# Substitutions in an antibody Fv against a HicB-like antitoxin

The target was a Desulfovibrionaceae protein, possibly a single domain of it, annotated as a HicB-like antitoxin.

Target sequence: MKRPYPAILHTDDGTSYGVTIPDLPGCFTSGDTLDQALAAVQEAVEACLFDAGEAPQASPATDVLGMAEAEGGLLAFVEVDLSFLDQNLG

Starting Fv: VH: QVQLQESGPGLVKPSETLSLTCTVSGYSISSNYAWGWIRQPPGKGLEWIGSIFHKSFKSYNPSLKTRVTISVDTSKNQFSLKLSSVTAADTAVYYCARSEFGTDVAEKDYRLVIDIWGQGTMVTVSS VL: QSALTQPPSASGSPGQSVTISCTGTSSDVRLGKNVSWYQQHPGKAPKLMIYEVSKRPSGVPDRFSGSKSGNTASLTVSGLQAEDEADYYCSSPKNLFRPVFGGGTKLTVL

Here is the predicted structure of the unmutated complex.
């Protein structure tokens, strides 16, 4: 089961990049390039939802767009594979 | 438990570079936290300098940004501060710190909380 | 100059309650759900006392409480003890990556 989440792409000066997923509090990835930060998203989501019984629904993009604009970030969508939640037996 | 300890020279000459290291014990610096520096001039308040978030994302206080570099050495479980071109105004106690951080779309808000502080080290800028 | 305004001092007698305020200045910083408070004794590092407006870390006595109304957060110290004499700083993020501190309040126990 795959679900797209709105995400925010961050950089302070173009030498490092971060990705937040506001529907998944505490989920954050980083890298020296945007591709590196994005490649780490699935692992970060699995760590963030380790003890969760279910994943939050994705918010409308307009709710996240306002947060992205306030932070000077860029709105994006990341696809997350949620099938690991069926295997999370604790 | 998790401990942070600052180390470095306590006296720095004007125009030189202030260099400090924070050694993290009891926890991996590669974890999903922020690792940062805060300073406090004698008798004054707290001023955030900058932080590294997770492994490599950096954010700096805009008033210091042109002079600040923060870096991580994962093999030593350390992070460091360099502040170039120092003056007497940079005399302060320097703290390293760990912060939790996250977003909350439902509340349209951000969480950024310093949960662990180092003991602090005094750095004096003087001829 | 801080984007969060605190009174420079506060005082109370042992056993009384004291409230310290923290107000976001106008357009730059608004207080959200995530206000934290730090206690600092002279010569010591700050210590987290309150996070997320009103939550206490383990080991912090319940006589320390926090609240928020509008753009003002409050730290209340009830049942004042001599050891509560310290500086207190509020903090709130300006954005996810930038903490902002108040100017600090010196609490004196009379």
């Amino acid at each position: 089961m795959k679900r797209p989440y709105p995400a925010i792409l961050h950089t302070d000066d173009g030498t490092s990049y971060g990705v937040t997923i506001p529907d998944l509090p505490g989920c954050f990835t980083s890298g020296d390039t945007l591709d590196q930060a994005l490649a780490a998203v699935q692992e970060a989501v699995e760590a963030c939802l380790f003890d969760a019984g279910e994943a939050p629904q994705a918010s409308p993009a307009t709710d996240v767009l306002g947060m992205a604009e306030a932070e000077g970030g860029l709105l994006a969508f990341v696809e997350v594979d949620l099938s690991f939640l069926d295997q999370n037996l604790g | 438990q998790v401990q942070l300890q600052e180390s470095g020279p306590g006296l720095v000459k004007p125009s030189e570079t202030l260099s400090l290291t924070c050694t993290v014990s009891g926890y991996s610096i590669s974890s999903n936290y922020a690792w940062g520096w805060i300073r406090q001039p004698p008798g004054k308040g707290l001023e955030w300098i900058g932080s590294i978030f997770h492994k490599s994302f950096k954010s700096y206080n805009p008033s210091l940004k042109t002079r600040v570099t923060i870096s991580v050495d994962t093999s030593k479980n350390q992070f460091s501060l360099k502040l170039s071109s120092v003056t007497a105004a940079d005399t302060a106690v320097y703290y390293c710190a760990r912060s939790e951080f996250g977003t909350d779309v439902a509340e349209k808000d951000y969480r950024l909380v310093i949960d662990i502080w180092g003991q602090g080290t005094m750095v004096t800028v003087s001829s | 100059q801080s984007a969060l305004t605190q009174p420079p001092s506060a005082s109370g007698s042992p056993g009384q309650s004291v409230t310290i305020s923290c107000t976001g200045t106008s357009s730059d910083v608004r207080l959200g759900k995530n206000v934290s408070w730090y206690q600092q004794h002279p010569g010591k590092a700050p210590k987290l006392m309150i996070y997320e407006v009103s939550k206490r870390p383990s080991g912090v006595p319940d006589r320390f409480s926090g609240s928020k109304s509008g753009n003002t957060a409050s730290l209340t110290v009830s049942g004042l003890q001599a050891e509560d004499e310290a500086d207190y700083y509020c903090s709130s993020p300006k954005n996810l990556f930038r903490p902002v501190f108040g100017g600090g309040t010196k609490l004196t126990v009379l």

The site comprised strand residues such as H10 and S30, loop residues such as D12, P22 and F28, and helical residues including M67 and E71. Numbering runs sequentially along each chain, without an antibody numbering scheme. All structures and binding effects described here were computed, and none was measured. Each variant was compared with the parent sequence, the best design up to that point.

## Heavy-chain S59G and Y110N

Heavy-chain S59, in CDR-H2, grazed target D12. Y110, in CDR-H3, lay against target M67 and E71 and hydrogen-bonded to both. Replacing the pair was predicted to impair binding severely. No reliable pose emerged, and neither substitution could be blamed individually.

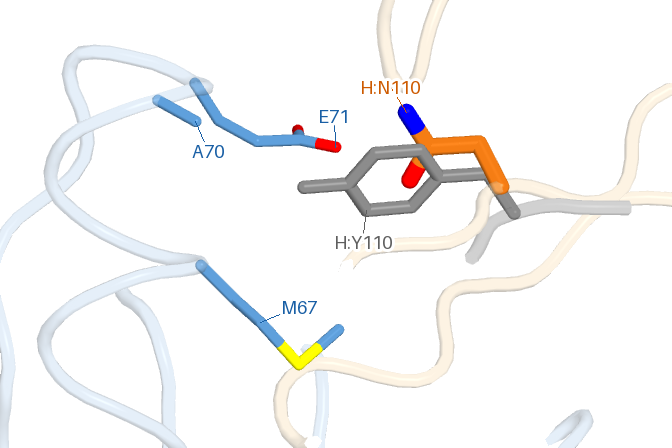
Heavy-chain Y110N overlaid on the parent pose near target M67, A70 and E71, with the old side chain gray, the new one orange and target residues blue. These views use one predicted model apiece and draw its polar contacts as dashes; some don't hold up in repeat predictions, and the text doesn't count them.

## Heavy-chain S59D

Here only the serine beside target D12 was changed. The substitution was computed to be highly unfavorable, leaving the pose uncertain. Repulsion between neighboring carboxylates was a plausible cause.

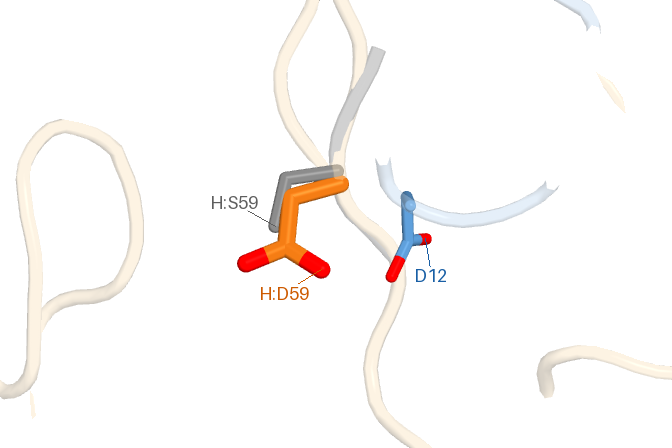
Heavy-chain S59D overlaid on the parent pose beside target D12.

## Heavy-chain T103Y

In CDR-H3, heavy-chain T103 rested against target T20 and P22. With tyrosine there, the modelled interface deteriorated sharply. The Fv could not be placed with confidence, perhaps because the ring was too large for the space.

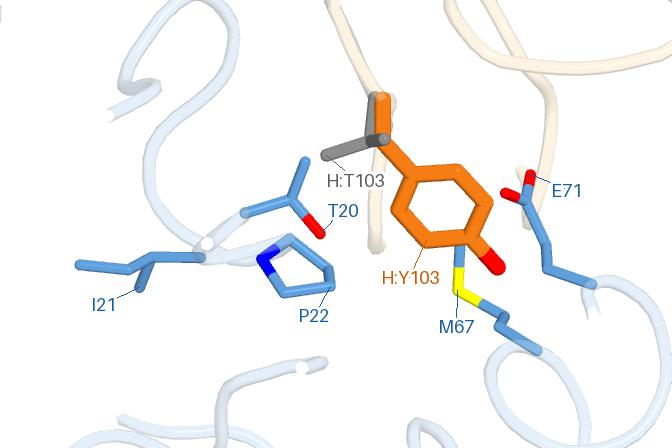
Heavy-chain T103Y overlaid on the parent pose near target T20, P22 and M67.

## Heavy-chain N32S

Heavy-chain N32, in CDR-H1, hydrogen-bonded to the backbone of target G26. Serine left predicted binding essentially unchanged, and the parent was retained. S32 only brushed G26, and heavy-chain K65 lost its bond to the target D12 backbone, so neither bond appeared essential.

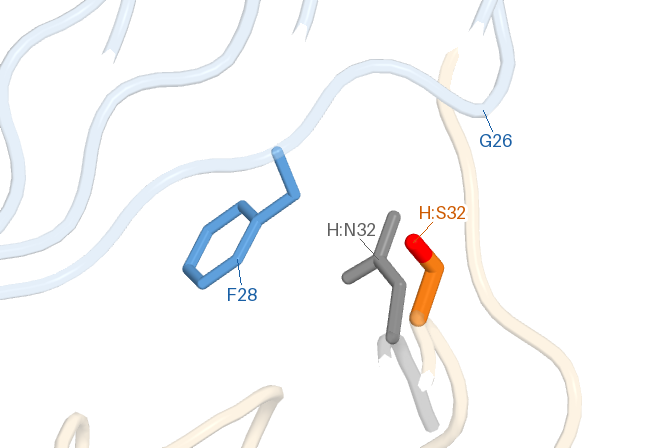
Heavy-chain N32S beside target G26 and F28.

## Heavy-chain H54G

The ring of heavy-chain H54, in CDR-H2, contacted target F28. Its removal was predicted to improve binding, and this variant became the parent. Glycine scarcely reached target F28 and S30, so new contacts did not explain the gain. Less crowding or a freer backbone may have helped.

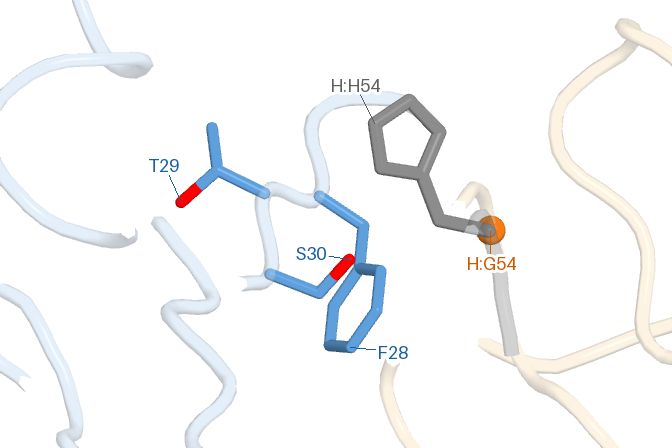
Heavy-chain H54G near target F28 and S30.

## Heavy-chain S56L and K108W

Heavy-chain S56 hydrogen-bonded to target S30 and the G31 backbone, while K108 formed a salt bridge with target D63. The double substitution was computed to be strongly unfavorable. L56 still met target S30 and G31, and W108 lay against target G66 and M67, but nonpolar contact apparently compensated poorly for the lost polar bonds.

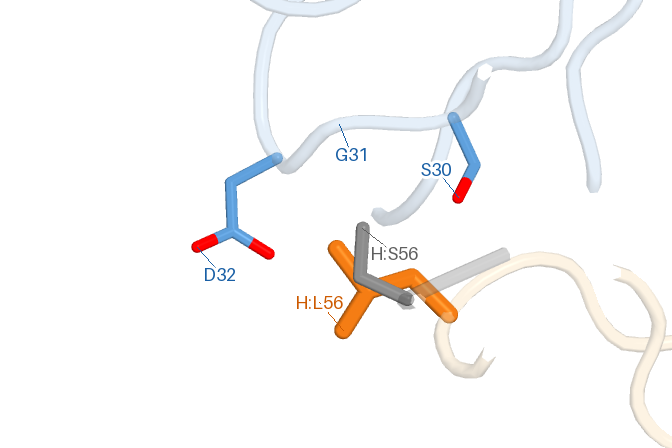
Heavy-chain S56L beside target S30, G31 and D32.

## Heavy-chain F57Y and light-chain L96I

Heavy-chain F57 covered target H10, T11, S16, Y17, G18 and F28. The backbone of light-chain L96, in CDR-L3, hydrogen-bonded to target E71. The modelled interface improved, and both substitutions were carried forward. Y57 preserved the ring contacts and added a hydrogen bond to the target D12 backbone, while I96 kept its bond and also nestled against E71. Either addition could have contributed.

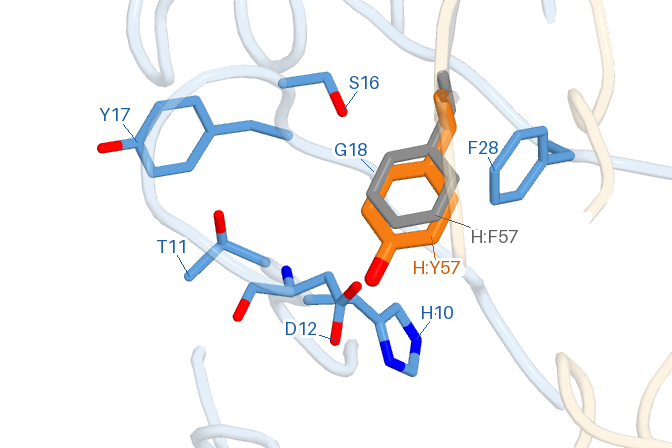
Heavy-chain F57Y among target H10, D12, Y17 and F28.

## Heavy-chain N32F, G54L and V105Y

In the parent, heavy-chain N32 bonded to target G26, G54 skimmed target F28, and V105 contacted target P22. Enlarging all three was predicted to impair binding greatly. No dependable pose was found, possibly because of the combined bulk.

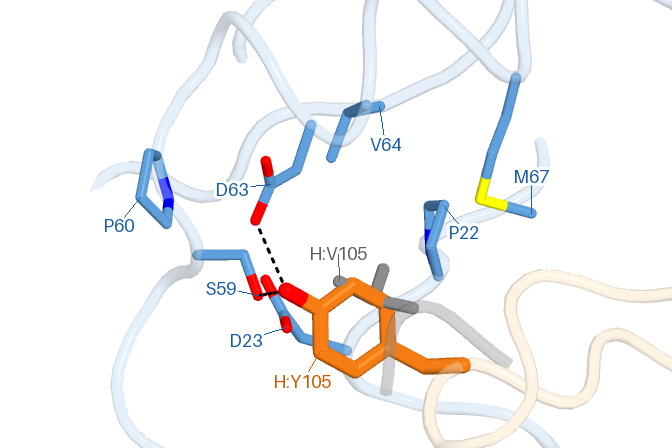
Heavy-chain V105Y near target P22, D23 and M67.

## Heavy-chain N32Y and K58H, light-chain I96D

These substitutions affected three hydrogen-bonding residues: heavy-chain N32 at target G26, heavy-chain K58 at target S16, and light-chain I96 at target E71. The modelled interface deteriorated drastically. Y32 and D96 made no lasting target contact, and H58 only grazed target F28, suggesting that the Fv had shifted. Repulsion between D96 and E71 was one possible cause.

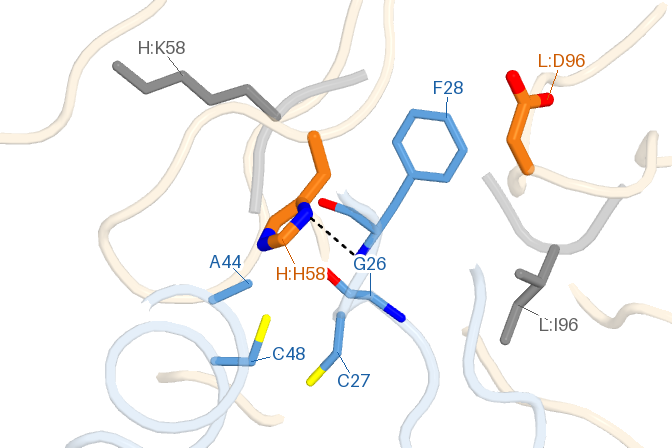
Heavy-chain K58H and light-chain I96D, with the parent overlaid on the variant's pose, near target G26, C27, F28, A44 and C48.

## Heavy-chain Y110W

Heavy-chain Y110 lay against target M67 and E71 and bonded to the M67 backbone. Tryptophan was computed to be roughly neutral and was not adopted. It lost the hydrogen bond but also reached target I8, so broader ring contact may have offset the loss.

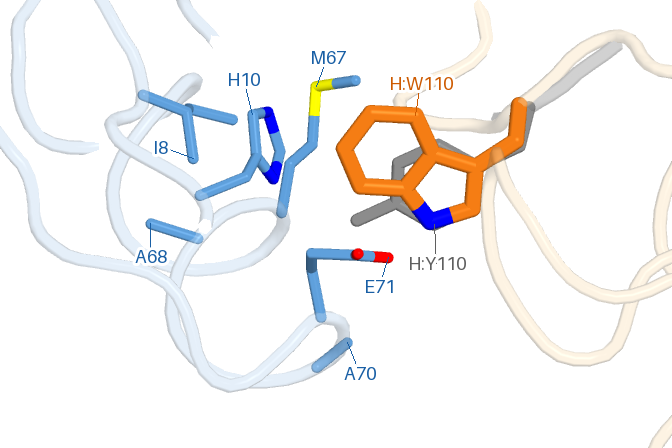
Heavy-chain Y110W near target I8, M67 and E71.

## Heavy-chain T103S and K108R

Heavy-chain T103 now touched target P22 and M67, and K108 touched target D63. Together, the substitutions were predicted to improve binding, giving a new parent. S103 made only light contacts, while R108 formed a salt bridge with D63. Heavy-chain D104 reached target P25, and V105 gained a backbone-to-backbone hydrogen bond with P22. CDR-H3 had seemingly settled into a better fit, although heavy-chain Y110 lost target M67 and light-chain I96 lost its bond to target E71.

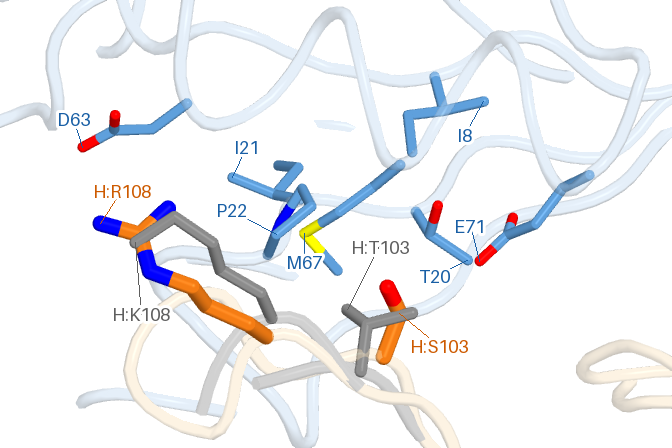
Heavy-chain T103S and K108R near target T20, P22, D63 and M67.

## Heavy-chain F53I and Y110I

Heavy-chain F53 contacted target F28, and Y110 contacted target E71. Exchanging both rings for isoleucine was computed to be unfavorable. Each isoleucine kept its partner, and new hydrogen bonds reached target D12. However, heavy-chain S56 and V105 lost their backbone bonds to target S30 and P22, respectively, so one or both rings may have helped position the loops.

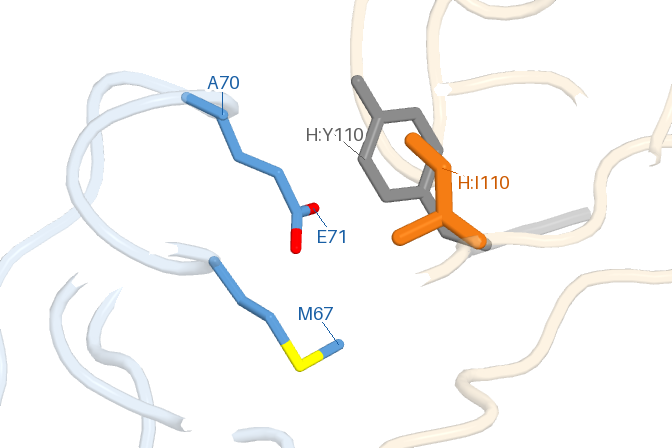
Heavy-chain Y110I near target M67, A70 and E71.

## Heavy-chain S56G and V105I

Heavy-chain S56 bonded to target S30 and G31. V105 bonded to target P22 and also contacted target D23, S59, D63 and M67. The modelled interface deteriorated markedly with this pair. G56 lost the serine's hydrogen bonds, I105 touched only P22, and heavy-chain K58 lost its bond to target S16. Both CDR-H2 and CDR-H3 had probably loosened.

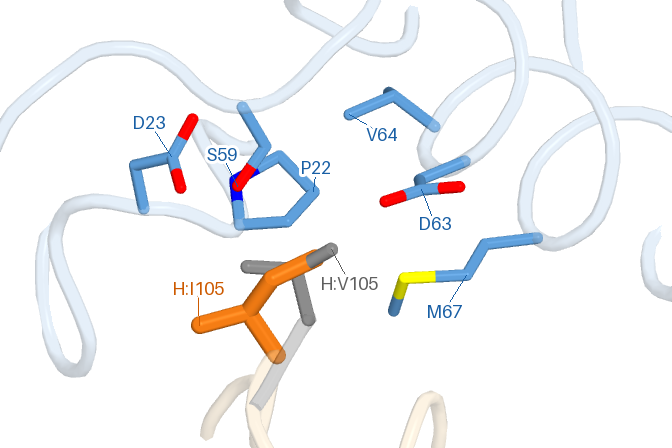
Heavy-chain V105I near target P22, D23 and M67.

## Heavy-chain N32V, A106R and R108K

Heavy-chain N32 now bonded to the backbone of target F28, A106 had no persistent contact, and R108 paired with target D63. The combination was computed to be favorable and became the parent. V32, R106 and K108 merely brushed target G26, P25 and M67, respectively. These contacts did not explain the gain, but the D63 salt bridge was evidently dispensable.

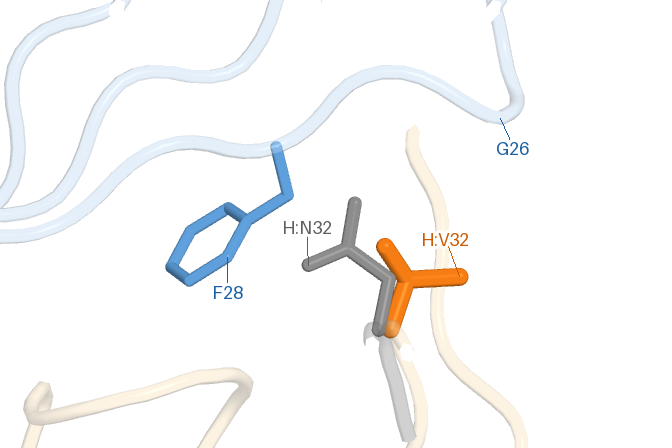
Heavy-chain N32V beside target G26 and F28.

## Heavy-chain Y57F and light-chain I96P

Heavy-chain Y57 covered the patch around target H10 and bonded to the D12 backbone, while light-chain I96 touched target E71. The substitutions were predicted to impair binding, so the parent stood. F57 kept the ring contacts and P96 still met E71, but the hydroxyl's bond disappeared, as did a salt bridge from heavy-chain K65 to target D13. New backbone bonds to target S30 and D12 apparently did not compensate, and proline may also have constrained CDR-L3.

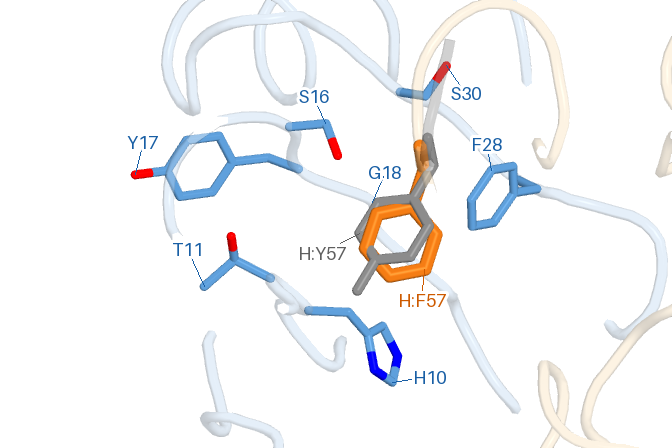
Heavy-chain Y57F among target H10, S16, Y17 and F28.

## The resulting design

The best design carried heavy-chain N32V, H54G, F57Y, T103S and A106R with light-chain L96I, and heavy-chain position 108 had returned to lysine. Its interface was modelled with confidence, and its predicted binding was far better than that of the starting Fv.

Final Fv: VH: QVQLQESGPGLVKPSETLSLTCTVSGYSISSVYAWGWIRQPPGKGLEWIGSIFGKSYKSYNPSLKTRVTISVDTSKNQFSLKLSSVTAADTAVYYCARSEFGSDVREKDYRLVIDIWGQGTMVTVSS VL: QSALTQPPSASGSPGQSVTISCTGTSSDVRLGKNVSWYQQHPGKAPKLMIYEVSKRPSGVPDRFSGSKSGNTASLTVSGLQAEDEADYYCSSPKNIFRPVFGGGTKLTVL

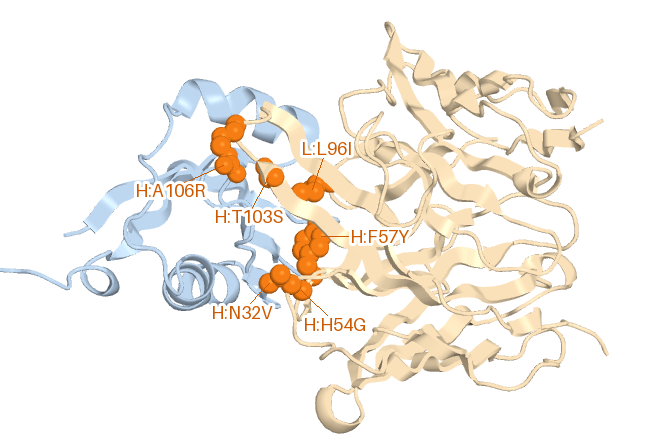
The final complex, with the target pale blue, the binder pale orange and side chains that differ from the start as orange spheres.

## What this target wants from a binder

The predictions favored aromatic cover for target F28, supplied by heavy-chain F53, Y57 and F101 and light-chain F97. Y57 and F97 also met target H10. Polar contacts bordered this patch: heavy-chain Y57 bonded to target D12, S56 to target S30 and G31, and the K58 backbone to target S16. Heavy-chain framework residue K65 paired with acidic target D12 and D13.

Near target P22, compact residues were favored: heavy-chain V105, and S103, which in the final model hydrogen-bonded to target E71. Beside E71, the predictions accepted tyrosine or tryptophan at heavy-chain 110 and isoleucine at light-chain 96. Glycine was favored over histidine at heavy-chain 54.

The clearest things to avoid were aspartate at heavy-chain 59 and tyrosine at heavy-chain 103. Replacing heavy-chain S56, enlarging V105, placing a ring at heavy-chain 32 or putting an acid at light-chain 96 also accompanied large predicted losses, although each was tested only alongside other substitutions.